# Designing a minibinder against a NadR/Ttd14 AAA domain-containing protein

The target is a NadR/Ttd14 AAA domain-containing protein from Bacteroidota.

Target sequence: MLHLKKSIQFVTVHGPESTGKTTLALALANTFTLPWIAEEARKHIVKGQTFTEKDILRLAQLQYEAEKKAILSKEGALILADTNLINYAVWLTWENFTVPSWLKKAISNQPYRYNLLLQVDVPWVNDGFRKISDQSLRRKWFMLYAQILDNYGLYYEVIDGDYTSRENMAISLLEKWWTLH

Starting binder sequence: RRRRSSSFDDFFDDFFRRYAALYGALGGPDAGRRFLDRFLSSDDDSAVDIFIALRREFRGPFRFLR

In silico complex, binder last:
């Protein structure tokens, strides 16, 4: 058994939609020359689609397979991820569905050592009005992400501020983690 | 389904009560009470900012969980 598999870890960007997760994940991957995994669900979601419990679980399986492939294909110590299996525990919980045992076990066994949670304080570019219910929903999603991460005992740091501040904060954290890894 | 103060969403009430219990278990009953008291003095618009500030303050109880 090679010790190198135990040293492979994810650095995951979490957060509600429209918080700049993908932009930040790409910026970090480019800055540190790290491999990265796109959010698997984006490949399969049609805008406005209604999702059943089976749909969410299918997307979770696809995400899990992508994560396992990345671990097996990489010799590096860190992999950047635009979300991970936590997203599906959050999504199932939001919909009042049960998180199945296989997903709970997978989350507990994946190397999710480093996690960044994006705050919903990013300036919204709109065309003339504000959706108060949308911002309230984004706050609830943020809180649910935080709750689920804490329920699994996962370490995370909250990233807040404008896009430049977020990038600088995340780079500083990753420099520390890279040094300790 | 329990009614809360009219200034808070039921979701945020449940969230903060769970975190008050968590902080009480990890940091003692004073930590849990302080978390809940801060929440009760806030509104929905500031709830996330309050949570982040309190989490950063009580970070010590969560450090050894890493």
């Amino acid at each position: 058994m090679l010790h190198l598999k135990k040293s492979i870890q994810f650095v995951t960007v979490h957060g509600p939609e429209s918080t700049g997760k993908t932009t930040l994940a790409l910026a970090l991957a480019n800055t540190f020359t790290l491999p990265w995994i796109a959010e698997e669900a984006r490949k399969h979601i049609v805008k406005g689609q209604t999702f059943t419990e089976k749909d969410i679980l299918r997307l979770a399986q696809l995400q899990y397979e992508a994560e396992k492939k990345a671990i097996l294909s990489k010799e590096g110590a860190l992999i950047l991820a635009d979300t991970n299996l936590i997203n599906y525990a959050v999504w199932l919980t939001w919909e009042n569905f049960t998180v199945p045992s296989w997903l709970k076990k997978a989350i507990s066994n994946q190397p999710y050592r480093y996690n960044l949670l994006l705050q919903v304080d990013v300036p919204w570019v709109n065309d003339g009005f504000r959706k108060i219910s949308d911002q309230s929903l984004r706050r609830k999603w943020f809180m649910l992400y935080a709750q689920i991460l804490d329920n699994y005992g996962l370490y995370y740091e909250v990233i807040d501020g404008d896009y430049t501040s977020r990038e600088n904060m995340a780079i500083s954290l990753l420099e520390k983690w890279w040094t300790l890894h | 389904r329990r009614r809360r103060s009219s200034s808070f969403d039921d979701f945020f009430d449940d969230f903060f009560r769970r975190y008050a219990a968590l902080y009480g278990a990890l940091g003692g009953p004073d930590a849990g009470r302080r978390f809940l008291d801060r929440f009760l003095s806030s509104d929905d618009d500031s709830a996330v900012d309050i949570f982040i500030a309190l989490r950063r303050e009580f970070r010590g109880p969560f450090r050894f969980l890493r």

All structures and changes in binding described here are computational predictions, not measurements.

## Helices 1 and 3 around target Y156

Round 1 tests R55M in binder helix 3, where the arginine rests against target Y156 and hydrogen-bonds to its backbone and side chain. The substitution is predicted to be deleterious, and the variant cannot be placed reliably on the target. Methionine is long and flexible but lacks hydrogen-bond donors in its side chain, which probably matters here. The starting design remains the parent, the best design so far.

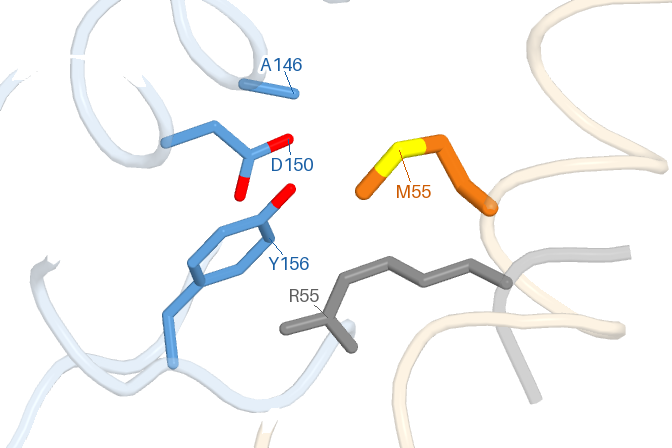
Binder R55M near target A146, D150 and Y156, with the old side chain gray, the new one orange and target residues blue. Dashes in these pictures mark polar contacts in a single prediction; the description keeps to bonds found in a majority of the models.

Round 2 combines Y19H in helix 1 with D49S and R55K in helix 3. In the parent, these positions hydrogen-bond to target D150, Q119 and Y156, respectively. The combination is computed to be unfavorable, with no well-defined binding arrangement. Lysine keeps the positive charge but may not reproduce the bonding geometry of arginine, although either accompanying substitution could also be responsible.

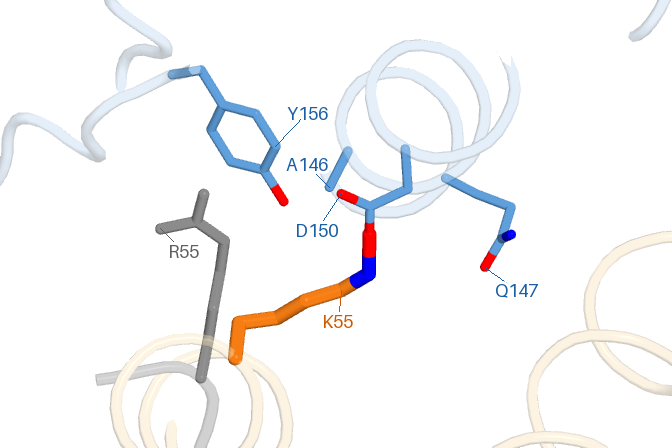
Binder R55K beside target A146, Q147, D150 and Y156.

Round 3 introduces F16M and R56E. Binder F16 touches target M143, while binder R56 bonds to the target's V158 backbone and forms a salt bridge with its D160. The pair is predicted to be harmful, and the binder's position becomes uncertain. Placing a negative charge near target D160 is a plausible cause, but its effect cannot be separated from loss of the aromatic ring.

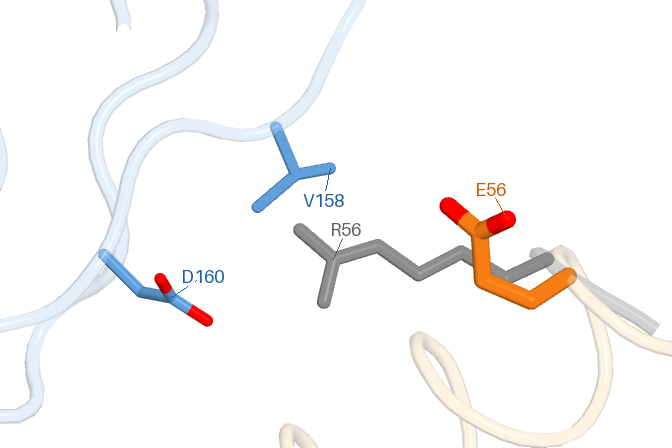
Binder R56E with target V158 and D160.

In round 4 the substitutions are I52E, R55H and L65Q. Binder I52 nestles among target Q119, F142 and V158, binder R55 holds target Y156, and the binder's loop residue L65 has no lasting partner. Together they are predicted to be deleterious. No dependable complex emerges, perhaps because glutamate brings charge into a largely nonpolar site, or because histidine lacks the reach of arginine.

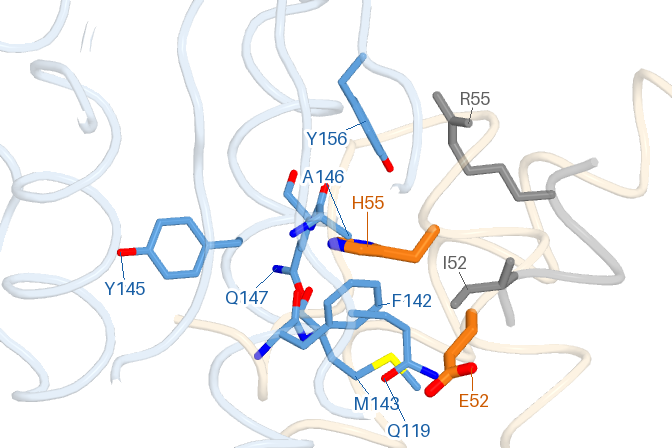
Binder I52E and R55H, overlaid on the parent's pose, near target Q119, F142 and Y156.

Round 5 pairs Y19R with A47G. The binder's tyrosine lies against target D150 and bonds to it, and its helix 3 alanine only grazes target M143. The result is computed to be unfavorable, and the modelled placement is unreliable. Arginine could in principle pair with an aspartate, while glycine tends to destabilize helices, but neither effect is isolated.

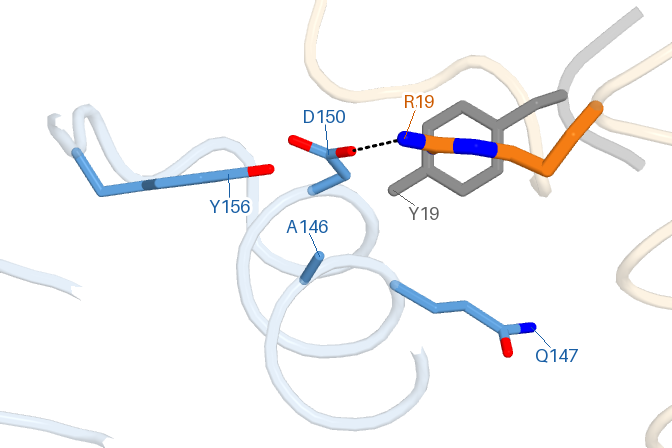
Binder Y19R near target A146, Q147, D150 and Y156.

Round 6 makes Y19N and R56H, changing the binder's partners for target D150 and for target V158 and D160, respectively. This variant is predicted to be harmful, leaving its contacts unresolved. Histidine, short and mostly uncharged, may be a poor replacement in the salt bridge, though the asparagine could contribute too.

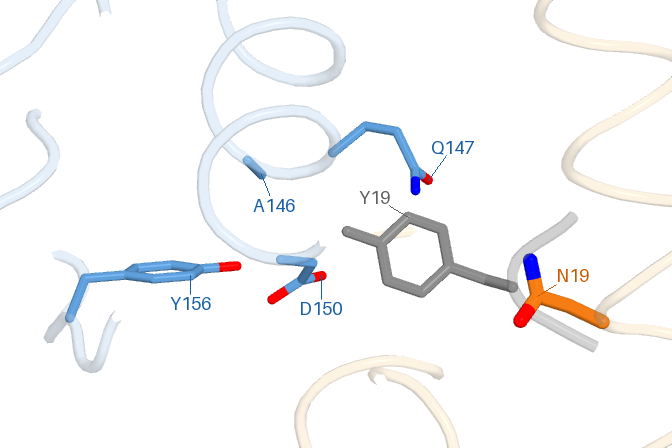
Binder Y19N beside target A146, Q147, D150 and Y156.

## The nonpolar patch around target M143

Round 7 tests F51V alone, at a helix 3 ring that presses against target M143 and A146. It is predicted to be deleterious, and the binder finds no convincing fit. Valine is also hydrophobic, so the likely lesson concerns size and shape: a small branched side chain cannot fill the space of a ring.

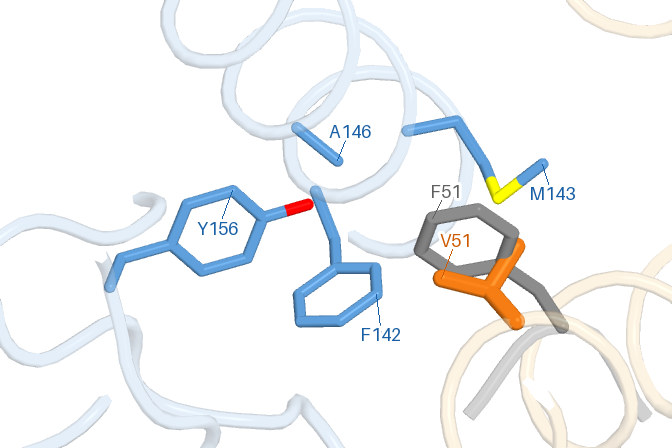
Binder F51V among target F142, M143, A146 and Y156.

Round 8 applies F15Y and R59L, still to the starting design. In the binder, F15 of helix 1 contacts target M143 and Q147, and R59 of helix 3 forms a salt bridge with target E157. The pair is predicted to be beneficial, and the variant becomes the parent.

The binder shifts, and its Y15 touches target L144 as well as the earlier partners. Binder L59 makes no persistent contact, and the salt bridge from binder D9 to target K140 also disappears. Better packing may outweigh the lost charge pairs, but neither substitution can be credited alone.

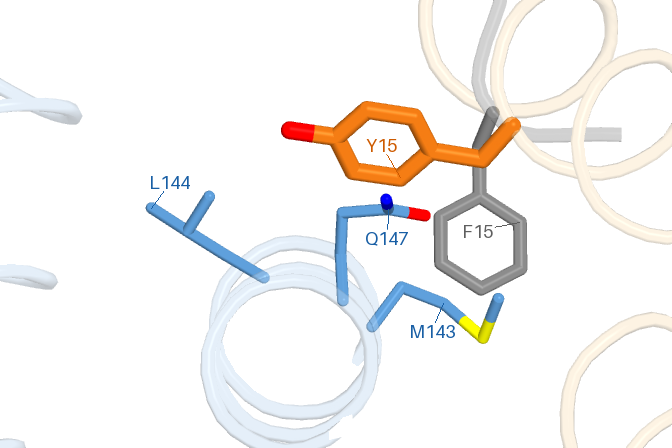
Binder F15Y with target M143, L144 and Q147.

## The polar edge near target S136 and R139

Round 9 brings together S6N, D45A and D49E. Binder S6 sits in a loop without a regular target partner, binder D45 forms a salt bridge with target R139, and binder D49 bonds to target Q119. The set is computed to be favorable, and all three substitutions are carried forward.

Binder N6 remains unengaged, and A45 only brushes target R139. Binder E49 keeps its hydrogen bond, although it lies near the like charges of target D121 and D160. Elsewhere, binder S7 gains hydrogen bonds with target S136 and K140, and binder F8 settles against target R139, while binder F51 loses touch with target F142. The benefit may therefore come indirectly, through the seating of the loop.

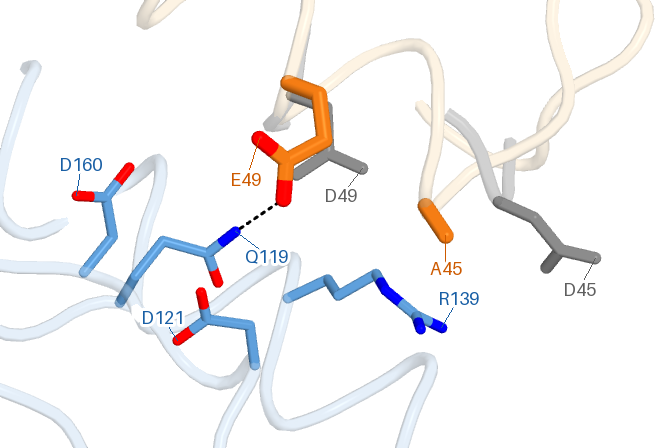
Binder D49E and D45A near target Q119, D121, R139 and D160.

Round 10 tests D44P, at a helix 3 aspartate that hydrogen-bonds to target S136. The substitution is predicted to be strongly deleterious and is dropped. Proline makes no sustained contact, and the recently gained interactions of binder S7 and F8 vanish. Other contacts form, including binder D9 with target K140 and binder F51 with target F142, but apparently do not compensate. Loss of the hydrogen bond or a stiffer backbone may unseat this edge.

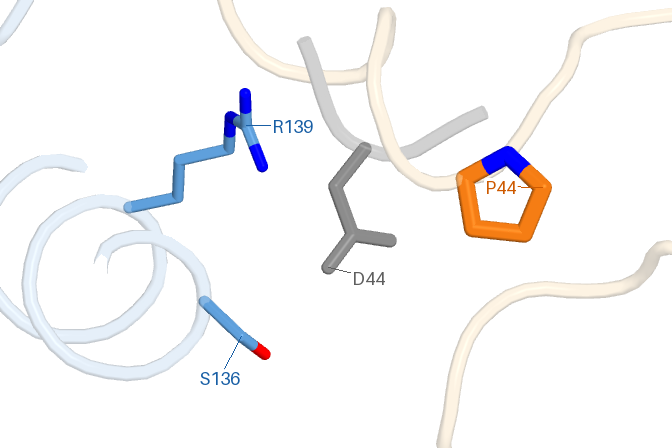
Binder D44P beside target S136 and R139.

## Helix 1 and the loop before it

Round 11 makes Y19I, replacing the binder tyrosine that leans on and bonds to target D150. This is predicted to be helpful, giving a new parent. Isoleucine has no stable target contact of its own. Instead, F39 in binder helix 2 reaches target M143 and binder F51 regains target F142, while binder Y15 leaves target M143.

Removing the bulky ring may let its neighbors settle differently. The original hydrogen bond is dispensable in this parent, so rounds 2, 5 and 6, which all changed other residues too, should not be read as proof that position 19 needs tyrosine.

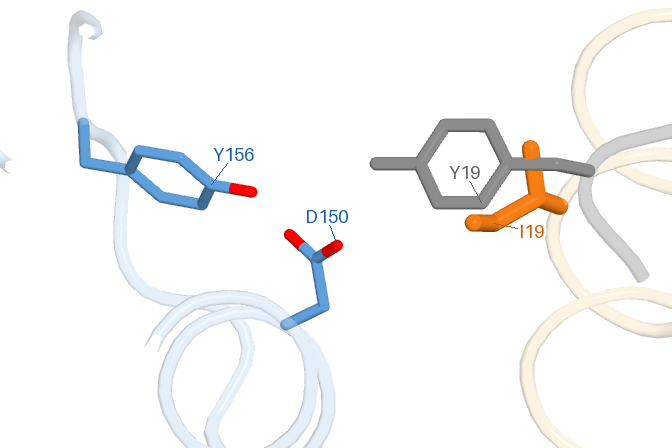
Binder Y19I near target D150 and Y156.

Round 12 tests Y15H. In the current parent, binder Y15 lies against target Q147 and D150, hydrogen-bonding to the latter and to the target's A146 backbone. The change is computed to be highly unfavorable, and no trustworthy bound structure results. The smaller, more polar ring probably cannot supply the same combination of packing and reach.

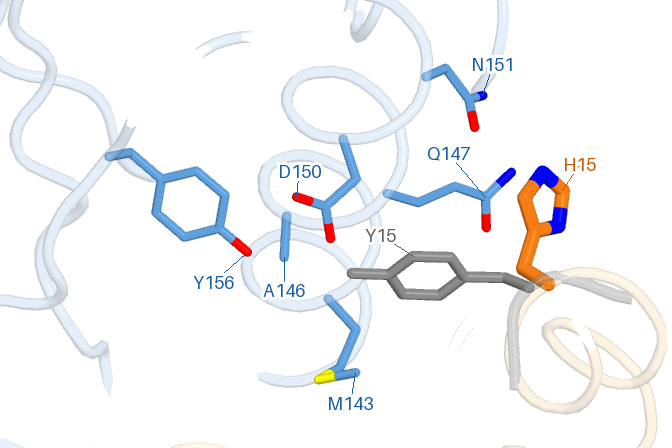
Binder Y15H, superposed on the parent's pose, near target A146, Q147 and D150.

Round 13 introduces F8M in the binder loop, where the ring spans target R139, K140 and M143. It is predicted to be very harmful. Methionine retains only target K140. In addition, binder Y15 loses its bond to the target's A146 backbone, and binder F39 parts from target M143. The broad, rigid ring seems to steady the interface beyond its own site.

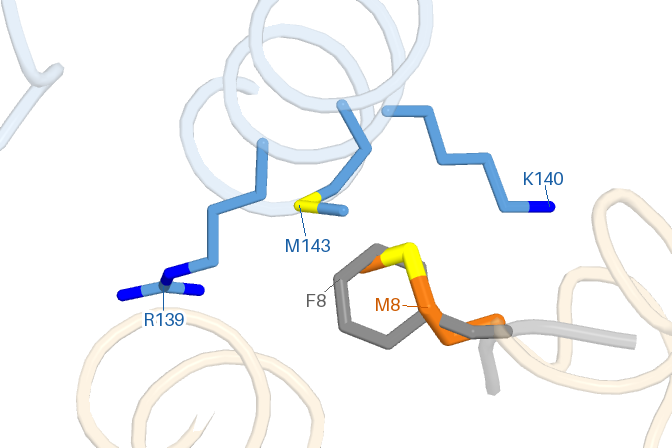
Binder F8M with target R139, K140 and M143.

Round 14 combines F11E, Y15H and D44P. Binder F11 rests on target T93 and L144, binder Y15 engages target A146, Q147 and D150, and binder D44 now only skims target S136 and R139. The combination is predicted to be strongly deleterious.

The new glutamate merely grazes target Q147, as the proline does target R139, and binder F8 loses its contact with that arginine. Histidine still meets target Q147 and bonds to target D150, but lacks the backbone bond. Lost nonpolar packing at position 11 may add to the damage, though the other two substitutions were each very unfavorable alone.

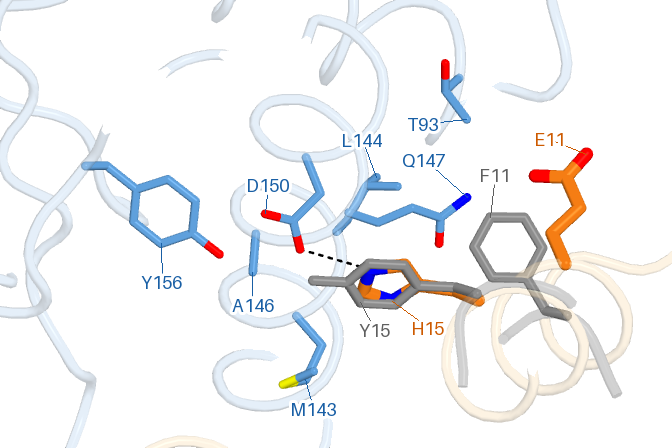
Binder Y15H and F11E near target T93, L144, A146, Q147 and D150.

Round 15 makes Y15H, R55H and R66Q. Binder Y15 has the same partners as before, binder R55 now forms a salt bridge with target D150 besides holding target Y156, and the binder's terminal R66 has no consistent contact. The variant is computed to be highly unfavorable, with its orientation unresolved, and the parent stays. Both histidines probably weaken the network around target D150, although their separate shares are unknown.

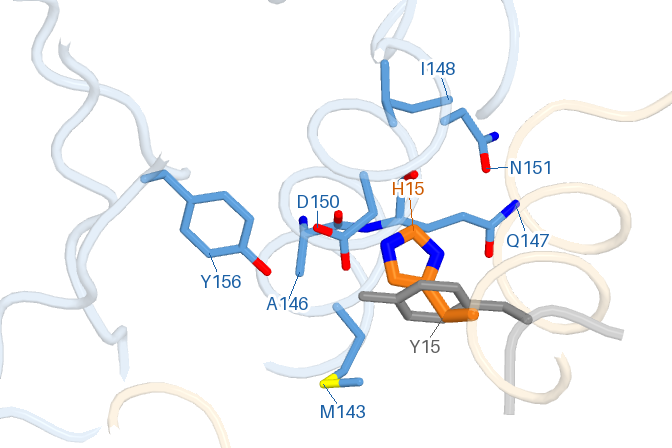
Binder Y15H, overlaid on the parent's pose, with target A146, Q147, D150 and Y156.

## The whole interface

The best design is the parent established in round 11, carrying S6N, F15Y, Y19I, D45A, D49E and R59L. Together these are predicted to be highly beneficial relative to the start, and the interface is modelled with confidence.

Final binder sequence: RRRRSNSFDDFFDDYFRRIAALYGALGGPDAGRRFLDRFLSSDDASAVEIFIALRREFLGPFRFLR

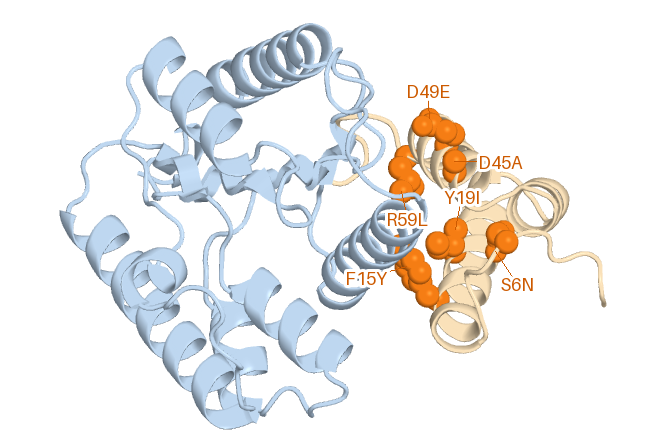
The final complex, with the target pale blue, the binder pale orange and side chains that differ from the start as orange spheres.

The predictions favor a binder that covers target F142, M143 and L144 with nonpolar side chains. Binder F8, F11, F12, F16, F39, V48, F51 and I52 provide this surface, and single substitutions support large aromatic rings at positions 8 and 51.

Beside that patch, the predictions favor polar side chains with long reach: tyrosine at binder position 15 for target A146 and D150, arginine at 55 for target D150 and Y156, and, on less direct evidence, arginine at 56 for target V158 and D160. Binder R18 and E49 add hydrogen bonds to target N151 and Q119, respectively.

Not every polar contact needs preserving, since isoleucine is preferred to tyrosine at binder position 19 and the salt bridges from 45 and 59 can be given up. The predictions argue against histidine at 15, proline at 44, methionine at 55, loss of the rings at 8 and 51 and, more tentatively, acidic side chains at 11, 52 or 56.